# Mutating a minibinder against a Cys-tRNA deacylase

The target is a Cys-tRNA(Pro)/Cys-tRNA(Cys) deacylase from Lactobacillaceae: MSKKKKQLKKTNEERILDENGLVYSELQFNWLAGKEEALKATAAEGISEESILKTIVCLGSDGPKDYLVICLPIVSEIDLKMVARELGKKQIHLADNKKLIKITGYIHGANTPIGIHAAKDFPIYFDQRIKDQSEICVSAGKVGRSVRMQLSDLVQLVEGRFIQVAAQ

The starting design is a 76-residue minibinder: NFSESYQRRIKRLYNEYKNQGNHYMAEAIKLLYDAVKAGDAEDALAILHALLEQDMPDEYFDFLEEMAEDYEEYLQ

Here is the predicted structure of the unmutated complex.
Amino acid sequence: MSKKKKQLKKTNEERILDENGLVYSELQFNWLAGKEEALKATAAEGISEESILKTIVCLGSDGPKDYLVICLPIVSEIDLKMVARELGKKQIHLADNKKLIKITGYIHGANTPIGIHAAKDFPIYFDQRIKDQSEICVSAGKVGRSVRMQLSDLVQLVEGRFIQVAAQ
Amino acid sequence: NFSESYQRRIKRLYNEYKNQGNHYMAEAIKLLYDAVKAGDAEDALAILHALLEQDMPDEYFDFLEEMAEDYEEYLQ
Repeated sequence: MSKKKKQLKKTNEERILDENGLVYSELQFNWLAGKEEALKATAAEGISEESILKTIVCLGSDGPKDYLVICLPIVSEIDLKMVARELGKKQIHLADNKKLIKITGYIHGANTPIGIHAAKDFPIYFDQRIKDQSEICVSAGKVGRSVRMQLSDLVQLVEGRFIQVAAQ
Repeated sequence: NFSESYQRRIKRLYNEYKNQGNHYMAEAIKLLYDAVKAGDAEDALAILHALLEQDMPDEYFDFLEEMAEDYEEYLQ
């Protein structure tokens, strides 16, 4: 990083990482300029697009509250039929955006596996295509704030599993 | 009665975030507006709690916190 960051109050997610003795650095994404412009700014910092993860909340077909979480690169598309097959479910849908706040406690854009795991008993899955990456970025629970950390630390922390989330 | 006053202030806040291009906050504020307008006090309070976890100017935070306190009292 070529510039000093303004010191910000730690998020609950960052406190969870601290309590577990995990190493991370904070990143800020300016989503006000849009996804493409924010990604161009992170590329200038040497951060790979494939290491920036999005957190998708889904509802499976095994009950009215069969919620699950998929983490995959922000530049990748999820194949819900593939996820359903991987998990042995008849169907998987995206969770209703109007209900996300009641489901996870986060506004759209702030969802993170760290906070969801701490507060909910939802299984968390990771795109197997990122399995060999050393570091990744995930939301820190506030829009525009993310943490960069070791993928293995995150997967262990949230008891995650790698699955196939797309045909390729 | 306080719901009508809040609706105007929420709409103003929505427009401010929309004009900034802050689509995530604008979306959440619109959900708050809809819940307040529909009289869904439990939904409104849940949305307020999620919004109050976000970074925002003190002026906006104080307004949303004032609303949350009123809704908590109403729901007793």

The site comprises a target helix bearing K98, I101 and K102, the following loop through I107, H108 and G109, and a second loop, G141 to V143, with R145 on a nearby strand. Target W31 and L32 lie at one edge. The binder approaches with helices 2 and 3 and their adjoining loops.

All structures and binding effects described here are computed, and none has been measured. Each round mutates the reference, which is the best design so far and initially the starting design.

## 1. Positions 25, 27 and 54

M25→I/E27→Y/Q54→W is predicted to weaken binding sharply, and the complex cannot be modelled reliably. In the reference, binder M25 grazes target I107, and E27 hydrogen-bonds to target H108. Binder Q54, in the loop after helix 3, rests against target I107 and K142 and hydrogen-bonds to the backbone of G141 and V143. Tryptophan probably cannot reproduce that amide's bonding, though any of the mutations could be responsible.

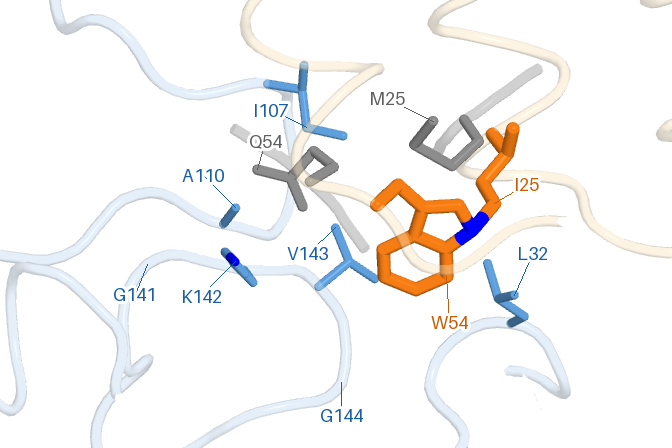
Binder Q54→W and M25→I near target L32, I107 and G141 to G144, with old side chains gray, new ones orange and target residues blue. Only one of the repeated predictions is pictured each time, with dashes for its possible hydrogen bonds; the discussion ignores those that don't recur across predictions.

## 2. Positions 24, 54 and 55

Predicted affinity falls steeply with Y24→F/Q54→M/D55→W, and no dependable pose emerges. Binder Y24, on helix 2, ordinarily lies against target W31, H108, G109 and V143, while binder D55 forms salt bridges with target K142 and R145. The mutations remove a hydroxyl, an amide and a negative charge together, so their costs cannot be separated.

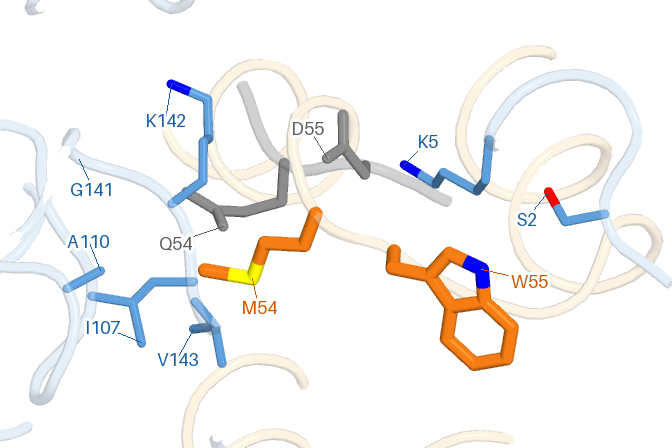
Binder Q54→M and D55→W beside target K5, I107 and G141 to V143.

## 3. Positions 16, 43 and 55

E16→D/D43→F/D55→E ranks lower. Binder position 16, on helix 1, makes no lasting target contact. On helix 3, F43 trades the aspartate's salt bridge with target K102 for packing against that lysine. Binder E55 keeps the salt bridge to target R145 but merely leans on K142, suggesting that side-chain length matters here as well as charge.

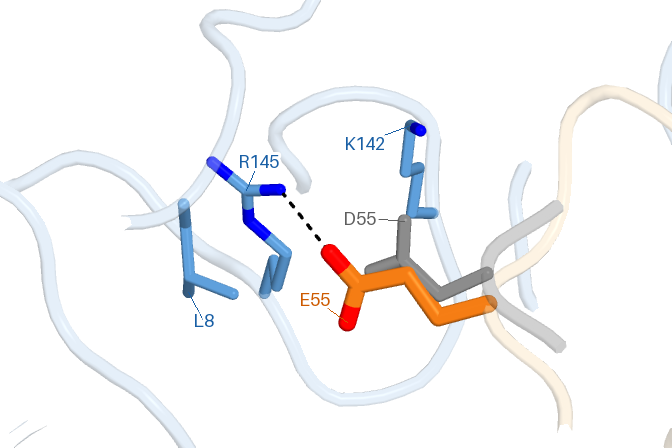
Binder D55→E with target L8, K142 and R145.

## 4. Positions 24 and 51

Y24→L/L51→R is predicted to be very harmful, leaving the binder's placement uncertain. Leucine lacks the flat ring that binder Y24 lays against target H108 and G109. Binder L51, on helix 3, only brushes target I107, but arginine would bring a charge close to that nonpolar side chain. Either change could disturb the fit.

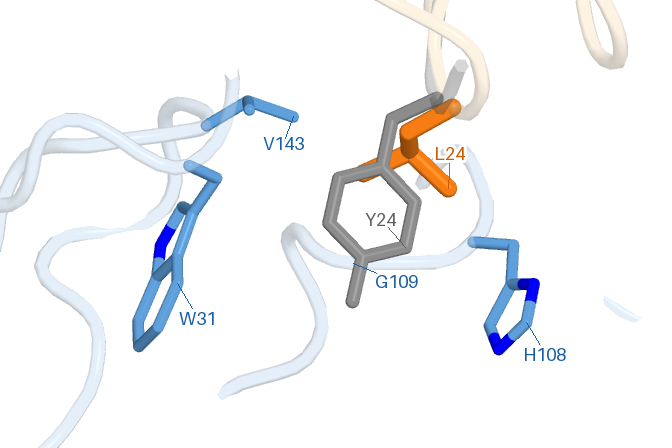
Binder Y24→L, overlaid on the reference pose, with target W31, H108, G109 and V143.

## 5. Positions 3, 47 and 51

S3→G/I47→S/L51→I is predicted to boost binding, and this variant becomes the reference. Binder position 3 has no stable target contact before or after. On helix 3, I47 sits against target I101, which the smaller serine hardly reaches, and I51 grazes target I107 just as leucine does. These contacts do not explain the gain.

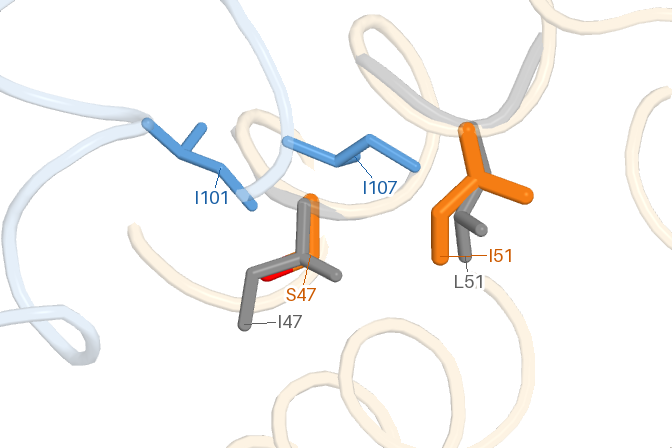
Binder I47→S and L51→I beside target I101 and I107.

## 6. Positions 46, 54 and 55

A46→Y/Q54→L/D55→Q ranks far lower and yields no trustworthy complex. Binder A46, on helix 3, lightly touches target I101, and tyrosine may be too large there. Leucine cannot supply the side-chain hydrogen bonds from binder Q54 to the target backbone, and glutamine lacks the charge that pairs D55 with target K142 and R145.

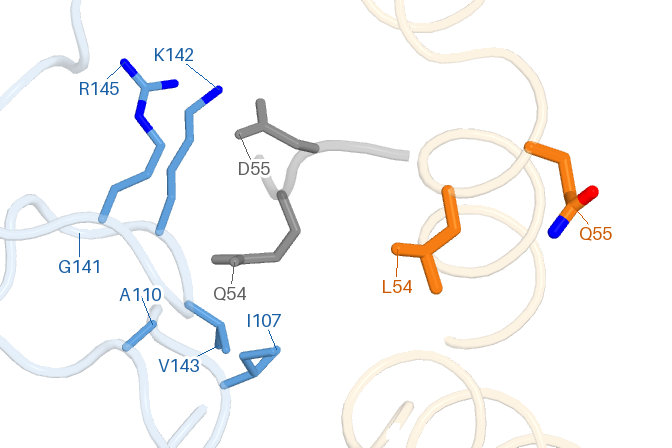
Binder Q54→L and D55→Q, overlaid on the reference pose, near target I107, G141 to V143 and R145.

## 7. Positions 24, 31 and 43

With Y24→F/L31→M/D43→Q, predicted affinity drops substantially and the pose is unresolved. In the reference, binder Y24 contacts target H108, G109 and V143, binder L31 on helix 2 lies along target K98, and D43 pairs with target K102. Glutamine gives up that charge pairing, but the two conservative mutations may also contribute.

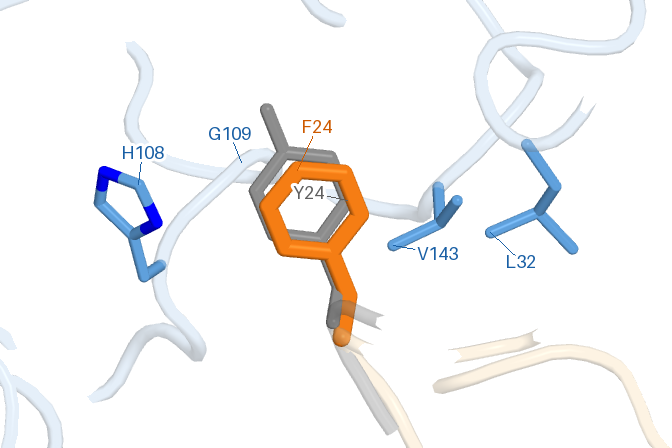
Binder Y24→F near target L32, H108, G109 and V143.

## 8. Positions 24 and 55

Y24→F/D55→N is predicted to diminish binding greatly. Binder F24 retains the tyrosine's contacts with target H108, G109 and V143, whereas N55 loses the salt bridges and scarcely meets target K142 and R145. Because asparagine is nearly the same shape as aspartate, the missing charge is the likeliest cause, although a role for the tyrosine hydroxyl is not excluded.

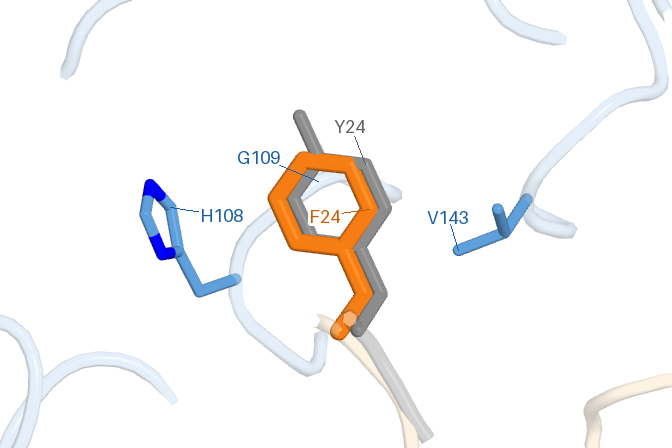
Binder Y24→F with target H108, G109 and V143.

## 9. Positions 16 and 51

E16→D/I51→L is predicted to be harmless but brings no clear gain, so the reference stays. Binder position 16 still has no persistent contact, and either isomer at 51 just brushes target I107. This suggests that L51→I contributes little in round 5, and that E16→D is not behind the loss in round 3.

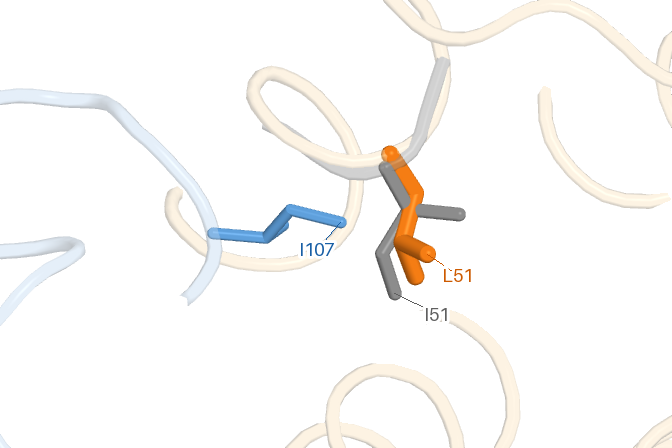
Binder I51→L beside target I107.

## 10. Positions 31, 43 and 55

L31→E/D43→A/D55→R is predicted to weaken binding severely, with no credible pose. Binder L31 loses the nonpolar side chain that rests on target K98, and alanine cannot pair with target K102 as D43 does. Arginine at binder position 55 would face target K142 and R145, probably turning attraction into repulsion.

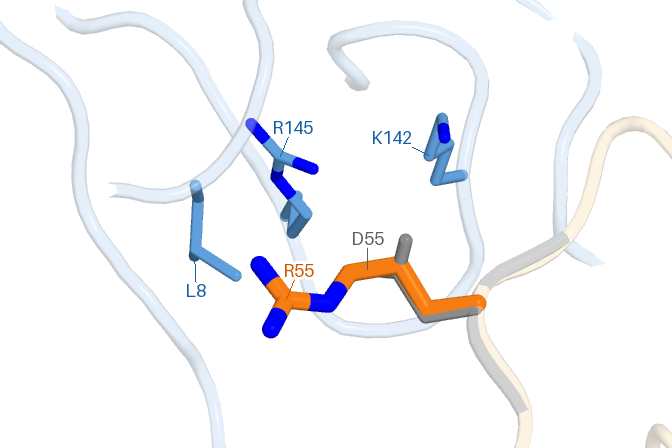
Binder D55→R, overlaid on the reference pose, with target L8, K142 and R145.

## 11. Positions 50 and 51

Predicted affinity falls markedly for A50→I/I51→F, and the binder cannot be placed with confidence. On helix 3 of the reference, A50 nestles against target I101 and I51 skims target I107. Both replacements are hydrophobic like these neighbours but add bulk, so crowding is a plausible explanation.

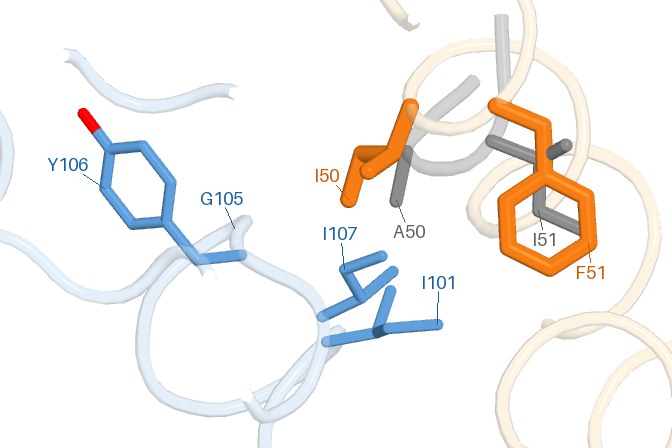
Binder A50→I and I51→F near target I101, G105, Y106 and I107.

## 12. Positions 21, 24 and 55

G21→A/Y24→W/D55→N ranks much lower. Binder A21, in the loop before helix 2, grazes target L32 as glycine does, and W24 covers the same target H108, G109 and V143 as tyrosine. The evident change is again at binder N55, which forfeits the salt bridges to target K142 and R145. The parallel with round 8 points further to the aspartate's charge.

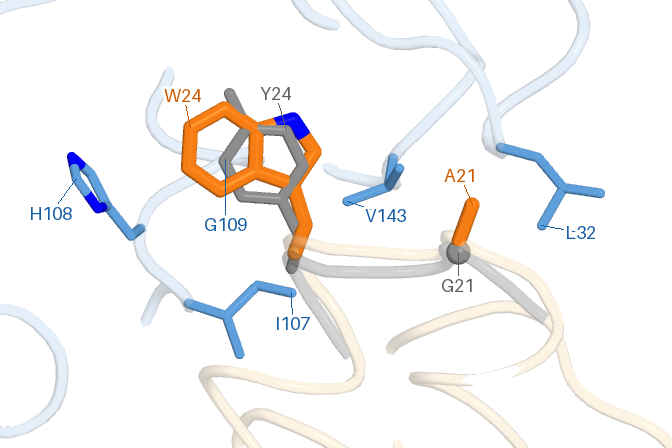
Binder Y24→W and G21→A with target L32, I107, H108, G109 and V143.

## 13. Positions 21, 22 and 55

G21→V/N22→I/D55→Q is predicted to be highly harmful and gives no reliable model. In the reference, binder N22 rests on target L32 and G21 touches it faintly. Glycine and asparagine accommodate turn geometries that β-branched residues resist, so the loop may be strained. Neutralizing binder D55 opposite target K142 and R145 could also account for the loss.

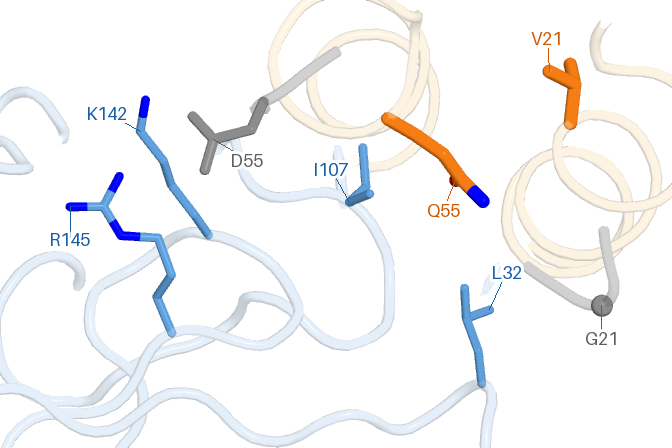
Binder D55→Q and G21→V, overlaid on the reference pose, with target L32, I107, K142 and R145.

## 14. Positions 43 and 53

D43→F/E53→K is predicted to strengthen binding and is carried forward as the reference. Binder F43 gives up the salt bridge to target K102 and instead lies against both I101 and K102. At the end of helix 3, K53 keeps the glutamate's main-chain hydrogen bond to target K142, adds a hydrogen bond to the G105 backbone and rests on Y106. Binder A50 also gains contact with target Y106.

Lysine suits this spot, since its amine can donate to a backbone carbonyl while its carbon chain meets an aromatic ring. Neither mutation is isolated, however. D43→F also appears in the lower-ranked variant of round 3, where it does not pack against target I101 and is accompanied by D55→E.

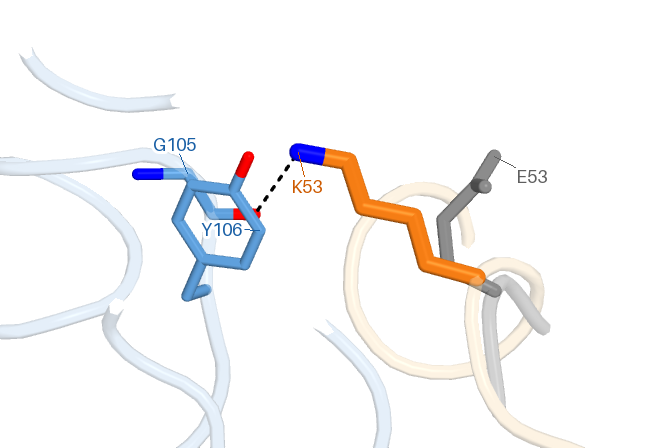
Binder E53→K with target G105 and Y106.

## 15. Positions 31 and 47

L31→F/S47→D is predicted to diminish binding. Binder F31 reaches target N97 as well as K98, and D47, like serine, only skims target I101. Meanwhile binder F43 and A50 both lose their packing against I101. The larger ring or the new charge may displace helix 3 from this hydrophobic residue, outweighing the added contact.

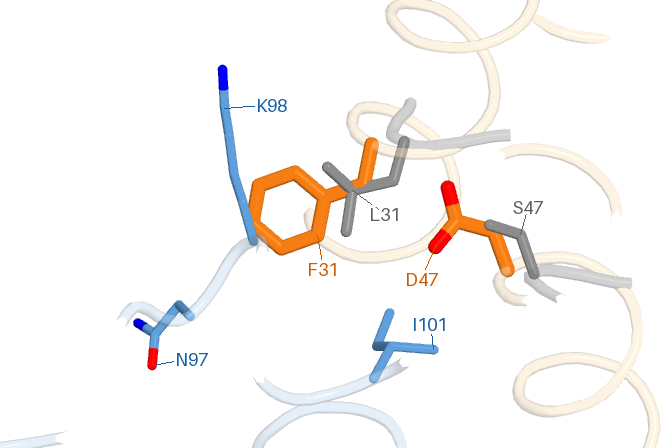
Binder L31→F and S47→D near target N97, K98 and I101.

## 16. Positions 27, 31 and 51

E27→S/L31→E/I51→K ranks far below the reference, and its binding mode is uncertain. Serine is probably too short to preserve the hydrogen bond from binder E27 to target H108. The other mutations put charges where binder L31 and I51 meet target K98 and I107. As in round 10, a glutamate offered to K98 does not rescue the variant.

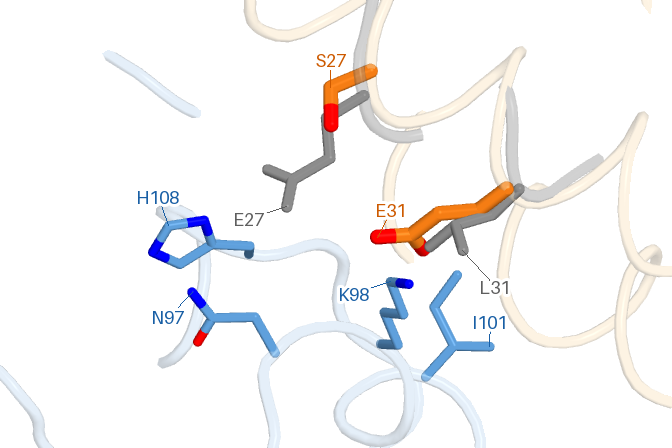
Binder E27→S and L31→E, overlaid on the reference pose, with target N97, K98, I101 and H108.

## 17. Positions 27 and 43

Predicted affinity falls with E27→Q/F43→L. Binder Q27 stays against target H108 but loses the hydrogen bond, perhaps because an amide is a weaker acceptor than a carboxylate. Binder L43 keeps contact with target K102 but no longer packs against I101. Either loss could explain the result.

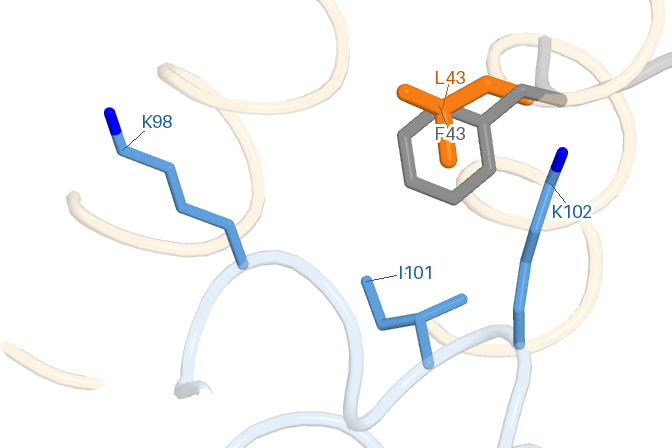
Binder F43→L with target K98, I101 and K102.

## What the predictions favor

The best design is that of round 14, which carries S3→G/D43→F/I47→S/L51→I/E53→K. It ranks far above the starting design, and its interface is modelled with confidence.

Its sequence is: NFGESYQRRIKRLYNEYKNQGNHYMAEAIKLLYDAVKAGDAEFALASLHAILKQDMPDEYFDFLEEMAEDYEEYLQ

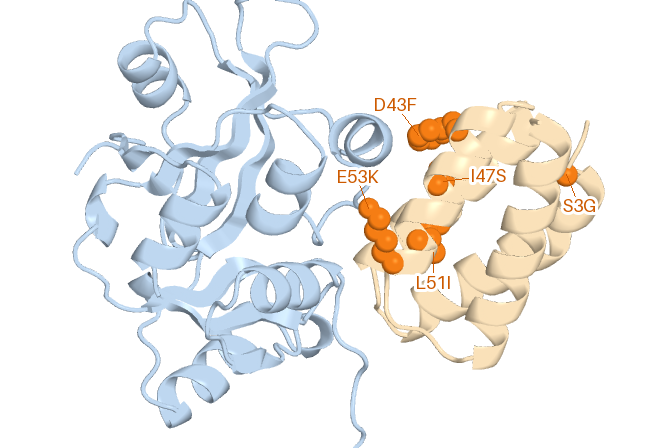
The final complex, with the target pale blue, the binder pale orange and side chains that differ from the start as orange spheres.

Since every round changes several residues, preferences at single positions remain inferences. The predictions most consistently favor aspartate at binder position 55, facing target K142 and R145. Every variant replacing it ranks lower, even with glutamate or asparagine. Beside it they favor Q54, whose amide bonds to the target backbone at G141 and V143, and K53, which reaches target G105 and Y106.

On helix 2, the preferred binder residues are tyrosine at 24 against target H108, G109 and V143, glutamate at 27 bonding to H108, and leucine at 31 along K98. Small A28 meets target I107, and the preceding loop retains G21 and N22 by target L32. On helix 3, the predictions favor a phenylalanine at 43 spanning target I101 and K102, small uncharged residues at 47 and 50, and leucine or isoleucine at 51.

They disfavor neutralizing or reversing the charge at binder position 55, replacing Q54 with a hydrophobic residue, and adding bulk or charge where the binder meets target I101 and I107.